The target is an ADF-H domain-containing protein, named for the actin-depolymerizing factor homology fold. The binder, an antibody Fv, is modelled on a site rich in charged residues that spans several strands, short helical stretches and adjoining loops. All structures and binding effects described here come from computation, not measurement, and may be mistaken.

Target sequence: MALNVKVCEIDPDLKKKLKEFRFRKSHNNAAVIMKIDRAKQLVHLDEILEDINVDQLRESLPDHQPRFVVYSYKLDHDDGRISYPLCFIFITPPDCKPELQMMYAGTKLSLVKEADLTKVFEIRLLEELTEEWLHEKLGKR

Starting design: VH: QVQLVQSGAEVKKPGASVKVSCKAFGYTFTKRRIHWVRQAPGQGLEWVGWIQPKSGRTNYAQKFQGRVTMTRDTSISTAYMELSRLRSDDTAVYYCARGKSTETILEIWGQGTMVTVSS VL: DIQMTQSPSSVSASVGDRVTIACRASESIFDDLNWYQQRPGKAPQLLIYAADFLQSGVPSRFSGSGSGTDFTLTINSLQPEDFATYYCQQSYSRRGTFGGGTKLEIK

In silico complex, binder last:
């Protein structure tokens, strides 16, 4: 299927926030939530959340529109190590408008590149966003 | 037939507290935030805060921090707003409203509860 | 906090007229702007969300536009039931700040 997919520009303020977040010295659960302004074809900051667990993150996300999330997750490994992986999570609820869904999908790769992250996950239902799911994706042993 | 039904009018003296209830019908109460908005006579709308019924998390407008408490009872699908240390300028109609998912887009409104504070 | 300024504070118009109401945010709220109608003695009702999405059940004579700081609500071919007060409200900060309102009166 040939789609006329629009790739949104990245808000300069969001670029700055992603860089600050990637190089943050804080060791906590934190999230950067991003959304698209359709009229300007611009991905921008929606919200920054500090000290937020996976359940609270899920409660902060809409169930009818897509979002991009960069999540710093405190991961307690079975051997006692603690790490703070940065996860890019693309949330694509099934009942969102098709044109909005296409704008997000077309913009995902450029935003992942800008965030400079390698842990990239997608979910379609918010109910899937659980600590168990995240541990599985992160390979916790 | 989604609806929000609020408790009846209240008359209070300065310094007292008031607790307004908001009962939800026709949807899964825990899936949507409940917001509170007030309107003084002849004035505009003023957002007070929200509660997330599943977790009980709240977010209050700075003006009401320390005086407002929002709670819920999920077993009866009811949200509450309690405002303490009432002043005469707290006289207003208090509305509850259901948010669209996690967004502050107020799609369903209760009928309003008049709270009168007079000495 | 983000401040919302509506203009005009009131407008007089006749049935059949086209009316435009403005709303300005003190900083960019992107497209997170909503419009409500309040008829006298009634609770507010959502008209438009996310700047230009029409809420279910709202007549097509209502439309919204704008992004960033400047937004408009337009009512084409004004009807008798449209004489009410209109509020804009930002939802970008999750705190729901309202504009001061615009009263639409019959001329």
């Amino acid at each position: 299927m040939a789609l006329n997919v629009k790739v949104c520009e990245i808000d300069p303020d969001l670029k700055k926030k992603l860089k600050e977040f990637r190089f943050r010295k804080s060791h906590n659960n934190a999230a950067v939530i991003m959304k698209i302004d359709r009229a300007k074809q611009l991905v921008h900051l929606d919200e920054i959340l500090e000290d937020i667990n996976v359940d609270q993150l899920r409660e902060s996300l809409p169930d009818h529109q897509p979002r991009f999330v960069v999540y710093s997750y405190k991961l307690d490994h079975d051997d006692g190590r603690i790490s703070y992986p940065l996860c890019f999570i693309f949330i694509t609820p099934p009942d969102c408008k098709p044109e909005l869904q296409m704008m997000y999908a077309g913009t995902k790769l450029s935003l992942v590149k800008e965030a400079d992250l390698t842990k990239v996950f997608e979910i379609r239902l918010l109910e899937e966003l659980t600590e168990e799911w995240l541990h599985e994706k992160l390979g916790k042993r | 037939q989604v609806q929000l039904v609020q408790s009846g009018a209240e008359v209070k003296k300065p310094g007292a507290s008031v607790k307004v209830s908001c009962k939800a019908f026709g949807y899964t109460f825990t899936k949507r935030r409940i917001h509170w908005v007030r309107q003084a006579p002849g004035q505009g709308l003023e957002w007070v805060g929200w509660i997330q019924p599943k977790s009980g998390r709240t977010n209050y407008a700075q003006k009401f921090q320390g005086r407002v408490t929002m709670t819920r009872d999920t077993s009866i699908s009811t949200a509450y707003m309690e405002l303490s240390r009432l002043r005469s300028d707290d006289t207003a109609v208090y509305y509850c409203a259901r948010g669209k998912s996690t967004e502050t887009i107020l799609e369903i409104w209760g009928q309003g509860t008049m709270v009168t504070v007079s000495s | 906090d983000i401040q919302m300024t509506q203009s005009p504070s009131s407008v007089s118009a006749s049935v059949g007229d086209r009316v435009t109401i403005a709303c300005r945010a003190s900083e960019s709220i992107f497209d997170d702007l909503n419009w409500y109608q309040q008829r006298p003695g009634k609770a507010p009702q959502l008209l438009i969300y996310a700047a230009d999405f029409l809420q279910s059940g709202v007549p097509s004579r209502f439309s919204g536009s704008g992004s960033g700081t400047d937004f408009t609500l337009t009512i084409n071919s004004l009807q008798p039931e449209d004489f009410a007060t209109y509020y804009c409200q930002q939802s970008y900060s999750r705190r729901g700040t309202f504009g001061g309102g615009t009263k639409l009166e019959i001329k």

Numbering is sequential along each chain and follows no antibody scheme. Binder residues are marked VH or VL, and unmarked residues belong to the target. At the start, VH lies along the segment from Arg58 to Arg67, while VL covers Lys35 to Glu47 and reaches Lys97. Each variant is made from, and compared with, the best design so far.

The first variant is VH Arg57Lys, in CDR-H2, where the arginine forms a salt bridge with Glu59. The predicted verdict is strongly destabilizing for binding. The complex cannot be modelled reliably, so the lysine's contacts are unknown. Since the charge is retained, arginine's longer reach or its forked, hydrogen-bonding tip probably matters.

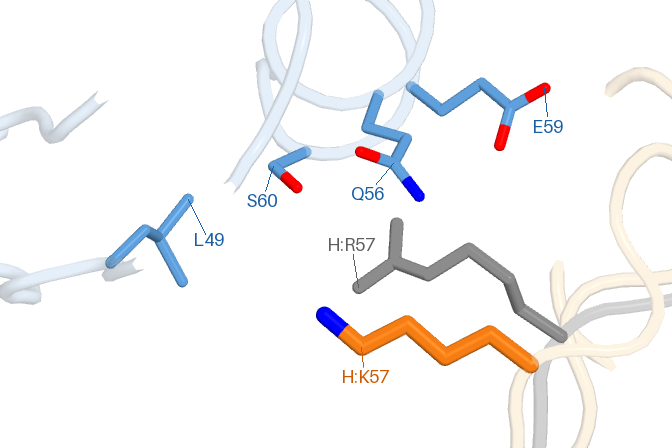
VH Arg57Lys near Gln56, Glu59 and Ser60, with the old side chain in gray, the new one in orange and target residues in blue. The close-ups each come from a single predicted structure, whose polar contacts are dashed; the text follows the consensus of the predictions, so the two can differ.

VH Arg33Ser replaces a CDR-H1 arginine that only grazes Glu59 and Ser60. With this swap, the binder is expected to bind much less strongly, and no dependable binding mode emerges. Such light contacts do not explain the loss, although the arginine may offset the local negative charge or support neighboring binder loops.

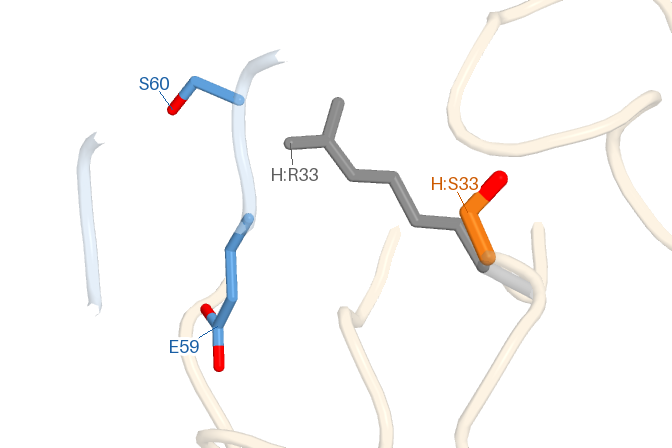
VH Arg33Ser beside Glu59 and Ser60, with the variant superimposed on the earlier design's pose.

The next variant pairs VL Phe53Tyr with VL Tyr92Arg. The CDR-L2 phenylalanine rests against Arg38 and Lys97, and the CDR-L3 tyrosine hydrogen-bonds to the backbone of Leu45. The computed interface is likely better than that of the starting design, and both swaps are carried forward. VL Tyr53 preserves the packing and adds a hydrogen bond to Arg38. VL Arg92 keeps the Leu45 bond and lies against Asp46, forming a salt bridge with it and a hydrogen bond to its backbone. Either the added hydroxyl or the positive charge beside an acidic strand could account for the gain.

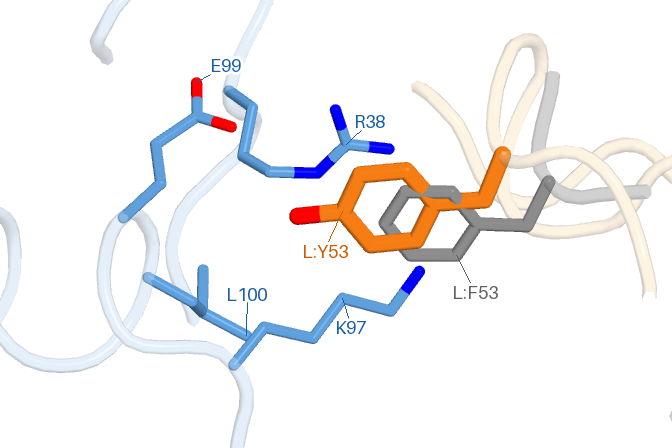
VL Phe53Tyr with Arg38, Lys97, Glu99 and Leu100.

VH Ser101Tyr alters a CDR-H3 serine that sits against Pro62 and hydrogen-bonds to the backbone of Asp63. Modelling suggests far poorer binding, and the variant cannot be placed on the target with confidence. The serine's close approach to the target loop probably leaves no room for an aromatic ring.

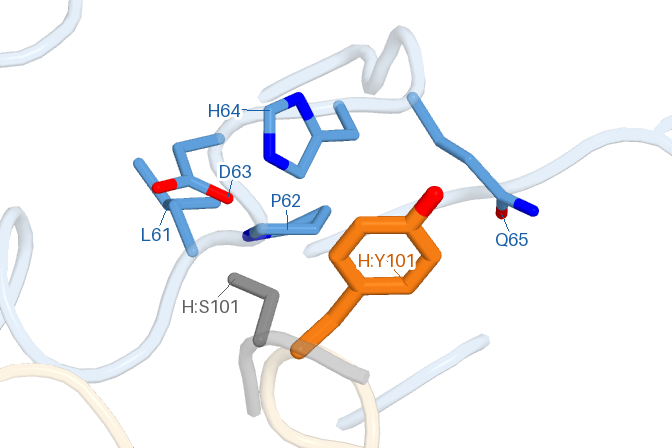
VH Ser101Tyr at the target loop from Leu61 to Gln65.

Another variant combines VH Gln52Asn with VL Arg92Tyr. The CDR-H2 glutamine leans on Glu59, while the arginine engages Asp46 and the Leu45 backbone. Against the target, this form is predicted to perform much worse than the best design so far, and it yields no trustworthy structure. Removing the Asp46 salt bridge and shortening the glutamine may both contribute. Tyrosine at VL 92 is accommodated in the starting design, so its return is not an obvious explanation on its own.

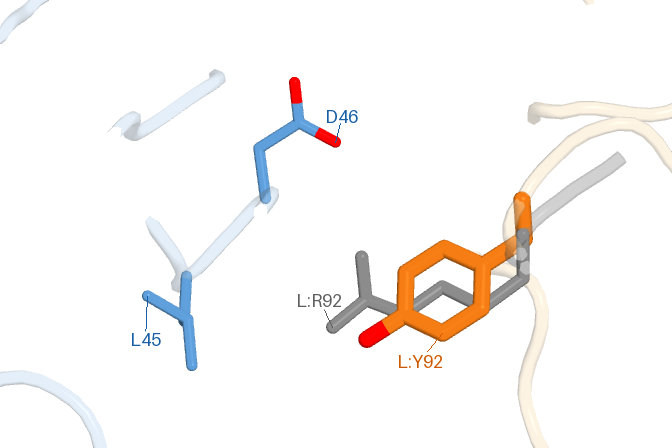
VL Arg92Tyr beside Leu45 and Asp46.

VL Ala50Ser adds a hydroxyl to a CDR-L2 residue whose backbone hydrogen-bonds to Arg38. The swap seems not to matter for predicted binding and is not kept. The serine retains the backbone bond and gains a hydrogen bond to Gln65, which may only repay the cost of drawing both polar groups away from water.

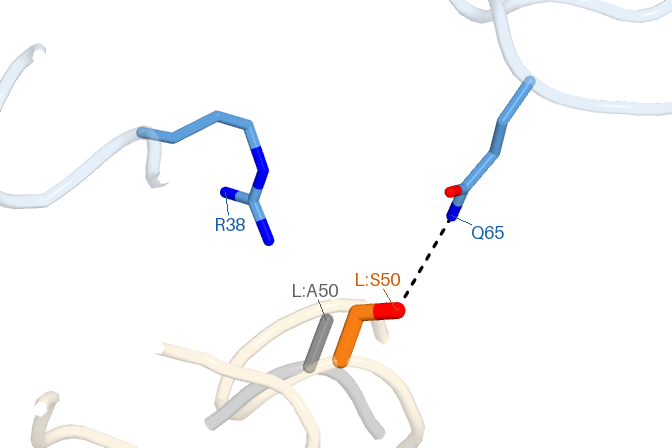
VL Ala50Ser with Arg38 and Gln65.

VH Ser101Thr revisits the serine that meets Pro62 and the Asp63 backbone, this time adding a single methyl group. The computed verdict is sharply destabilizing for binding. No reliable arrangement of the complex is obtained. Because threonine still carries a hydroxyl, the likely difficulty is its branch, which could crowd the loop or turn the hydroxyl away.

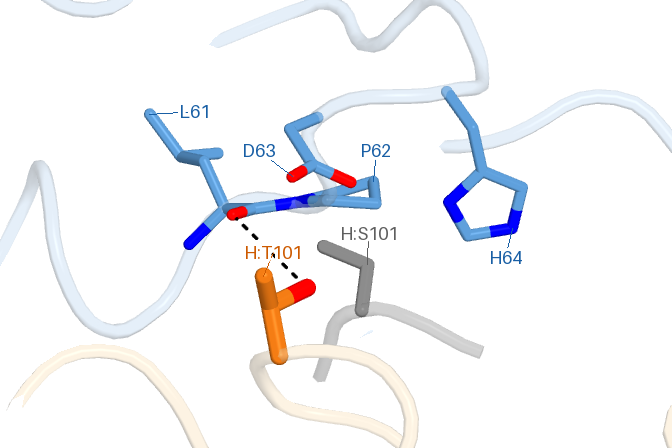
VH Ser101Thr with Leu61, Pro62, Asp63 and His64.

VL Asp52Asn neutralizes a CDR-L2 aspartate that forms a salt bridge with Arg38. So edited, the binder is predicted to bind more strongly, and the swap is carried forward. The asparagine holds Arg38 through a hydrogen bond. That exchange alone does not explain the gain, but an amide is cheaper to remove from water than a carboxylate, and it may ease repulsion on a surface that also carries VL Asp31 and VL Asp32.

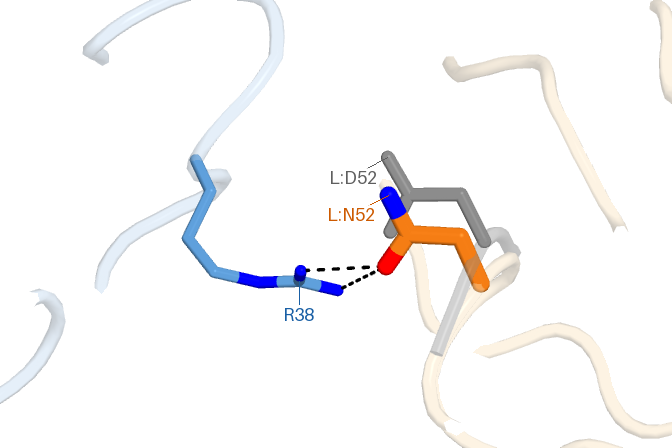
VL Asp52Asn beside Arg38.

VL Ser93Leu changes a CDR-L3 serine that has no persistent contact with the target. The modelled interface is likely better than that of the best design so far, and the leucine is retained. It lies against Glu47, while neighboring VL Arg92 loses its hydrogen bond to the Asp46 backbone. Packing along the carbon portion of the glutamate may help, as may a change in loop conformation once the serine is gone.

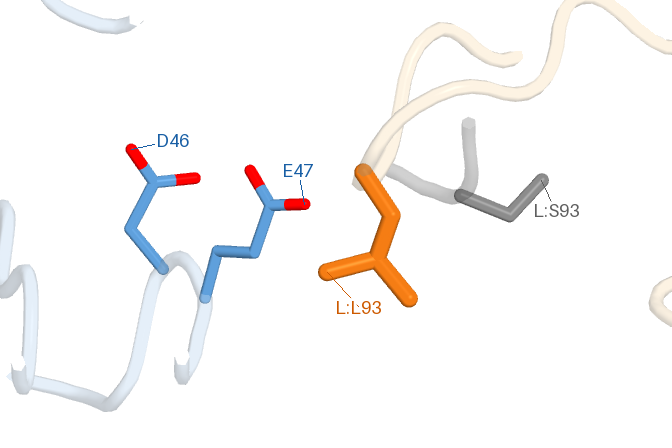
VL Ser93Leu with Asp46 and Glu47.

VL Arg92His replaces an arginine whose steady contact is by now just the hydrogen bond to the Leu45 backbone. The calculation suggests poorer binding, so arginine stays. The histidine merely brushes His44 and Leu45, and VL Leu93 loses its packing against Glu47. A shorter, mostly uncharged side chain apparently cannot make the backbone bond that both arginine and tyrosine can.

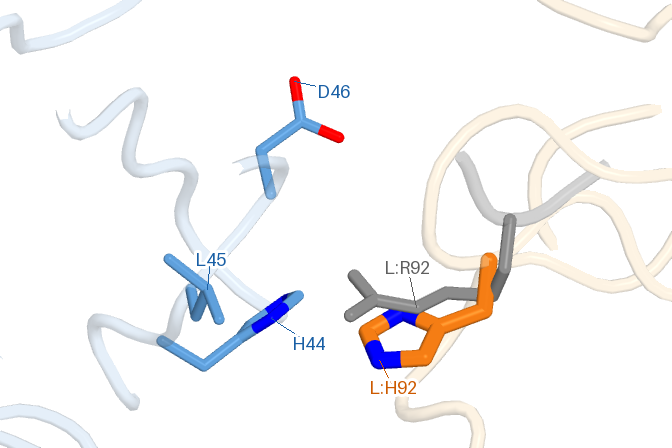
VL Arg92His with His44, Leu45 and Asp46.

VH Lys54Tyr is next combined with VH Ser101Thr. The CDR-H2 lysine lies near the similarly charged Arg58, and the serine touches Pro62 and here bonds to both the backbone and side chain of Asp63. This form is expected to perform worse than the best design so far. VH Tyr54 makes only glancing contact with Arg58 and Glu59, while VH Thr101 stays against Pro62 but forms neither Asp63 bond. VH Arg33 also loses a hydrogen bond that it makes to the Glu59 backbone in the best design so far. The threonine is the likelier cause, given its earlier result alone, and the tyrosine's own effect remains unresolved.

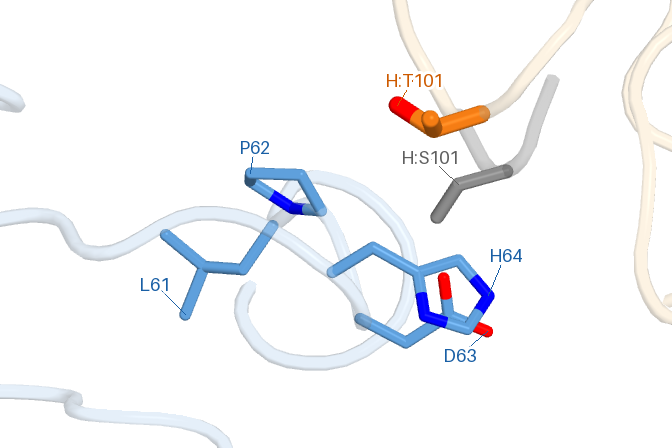
VH Ser101Thr at the target loop from Leu61 to His64.

VH Glu103Asp shortens a CDR-H3 glutamate that rests on His64 and forms a salt bridge with Arg67. The swap appears to make little difference to computed binding, and glutamate stays. The aspartate keeps the salt bridge and meets His64 through a hydrogen bond, suggesting that either length of acid can serve Arg67.

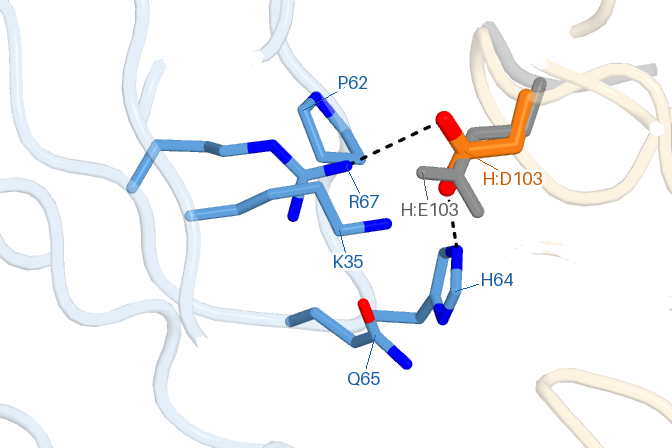
VH Glu103Asp with Lys35, His64, Gln65 and Arg67.

VL Leu93Gly removes the side chain that lies against Glu47. The predicted verdict is roughly neutral for binding, and leucine remains. The glycine scarcely reaches Asp46 and Glu47, while VH Arg57 gains a hydrogen bond to Ser60. The leucine's packing therefore seems dispensable. The new bond may compensate, or leucine and glycine may both suit this loop better than serine does.

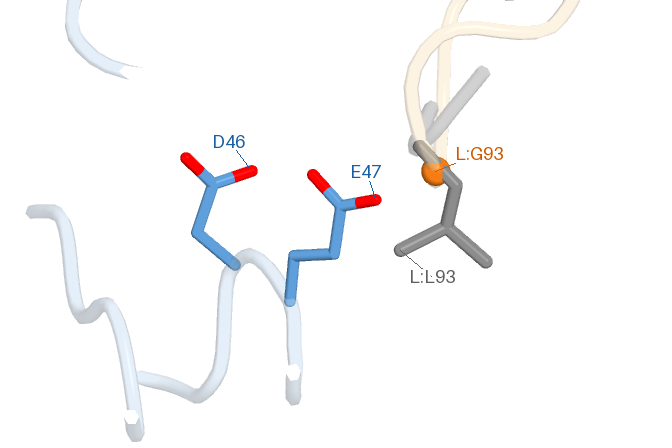
VL Leu93Gly beside Asp46 and Glu47.

VL Phe30Asn replaces a CDR-L1 ring that spreads across Asp37, Leu42 and His44. With this swap, the binder is predicted to bind far less strongly. The asparagine touches only Asp37. Elsewhere, the framework residue VL Ser67 loses its packing against Lys40, and VL Arg92 and VH Arg33 lose their bonds to the backbones of Leu45 and Glu59, respectively. The ring probably covers a partly nonpolar patch and thereby helps seat both domains.

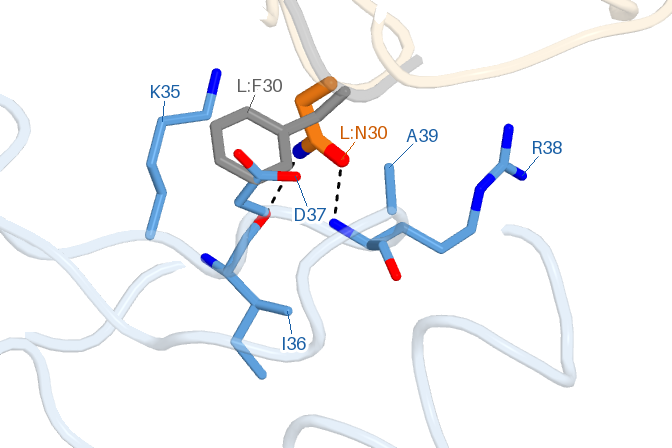
VL Phe30Asn near Lys35 to Ala39, with the earlier binder superimposed on the new pose.

VH Ser55Gly is paired with VL Asp32Pro. The CDR-H2 serine hydrogen-bonds to Glu59, and the CDR-L1 aspartate forms a salt bridge with Lys35 while lying near the similarly charged Asp46. In the model, the pair seems to hurt binding severely. Neither new residue keeps a lasting contact with the target. VH Arg33 loses its Glu59 backbone bond and VH Lys100 its packing against His64, although VH Arg57 gains a bond to Ser60 and VH Lys54 is no longer close to Arg58. The lost polar contacts and proline's restriction of the backbone are plausible causes, but the effects of the two swaps cannot be separated.

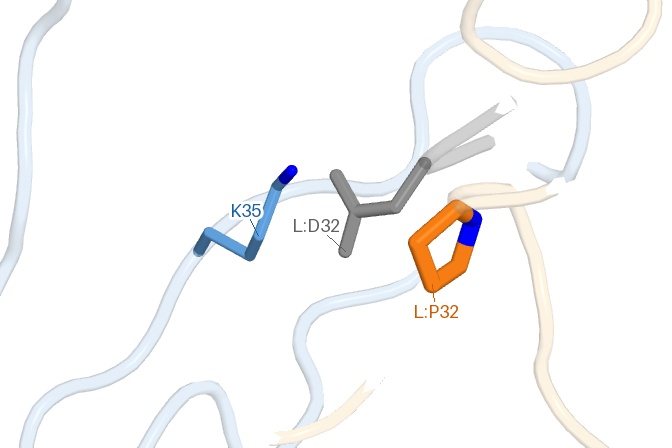
VL Asp32Pro beside Lys35.

The best design overall carries VL Asp52Asn, VL Phe53Tyr, VL Tyr92Arg and VL Ser93Leu, with VH unchanged. It is predicted to bind far better than the starting design, and its interface is modelled with confidence.

Final design: VH: QVQLVQSGAEVKKPGASVKVSCKAFGYTFTKRRIHWVRQAPGQGLEWVGWIQPKSGRTNYAQKFQGRVTMTRDTSISTAYMELSRLRSDDTAVYYCARGKSTETILEIWGQGTMVTVSS VL: DIQMTQSPSSVSASVGDRVTIACRASESIFDDLNWYQQRPGKAPQLLIYAANYLQSGVPSRFSGSGSGTDFTLTINSLQPEDFATYYCQQSRLRRGTFGGGTKLEIK

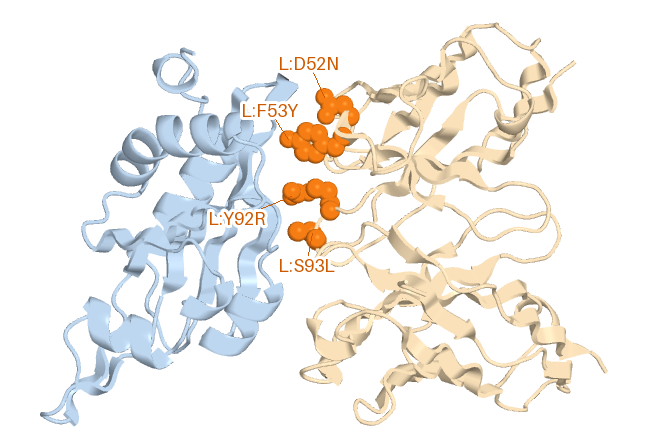
The whole final complex, with the target in pale blue, the binder in pale orange and side chains that differ from the start as orange spheres.

On the VH side, the predictions favor arginines and small hydrogen-bonding residues around the target's Glu59 and Asp63. VH Arg33 and VH Arg57 engage Glu59 alongside VH Ser55, while VH Ser101 fits closely against Pro62 and Asp63. Either glutamate or aspartate at VH 103 pairs with Arg67. VH Arg32 forms a salt bridge with Asp63 and VH Thr102 rests on Ser60 and Leu61, though neither is tested by a swap.

On the VL side, they favor phenylalanine at VL 30 over Leu42 and His44, and a neutral amide at VL 52 facing Arg38. Tyrosine at VL 53, against Arg38 and Lys97, and arginine at VL 92, reaching the Leu45 backbone, are favored as a pair. VL 93 accepts leucine or glycine, and VL 50 alanine or serine. Salt bridges from VL Asp32 to Lys35 and from VL Arg94 to Glu47 persist, although their individual value is not established.

The predictions argue against bulk or branching at VH 101, lysine at VH 57, serine at VH 33, a small polar residue at VL 30 and histidine at VL 92. They also disfavor VH Ser55Gly together with VL Asp32Pro, and VH Gln52Asn together with VL Arg92Tyr. Around Glu59 and Asp63, even a swap that preserves a charge or a hydroxyl can carry a large predicted cost.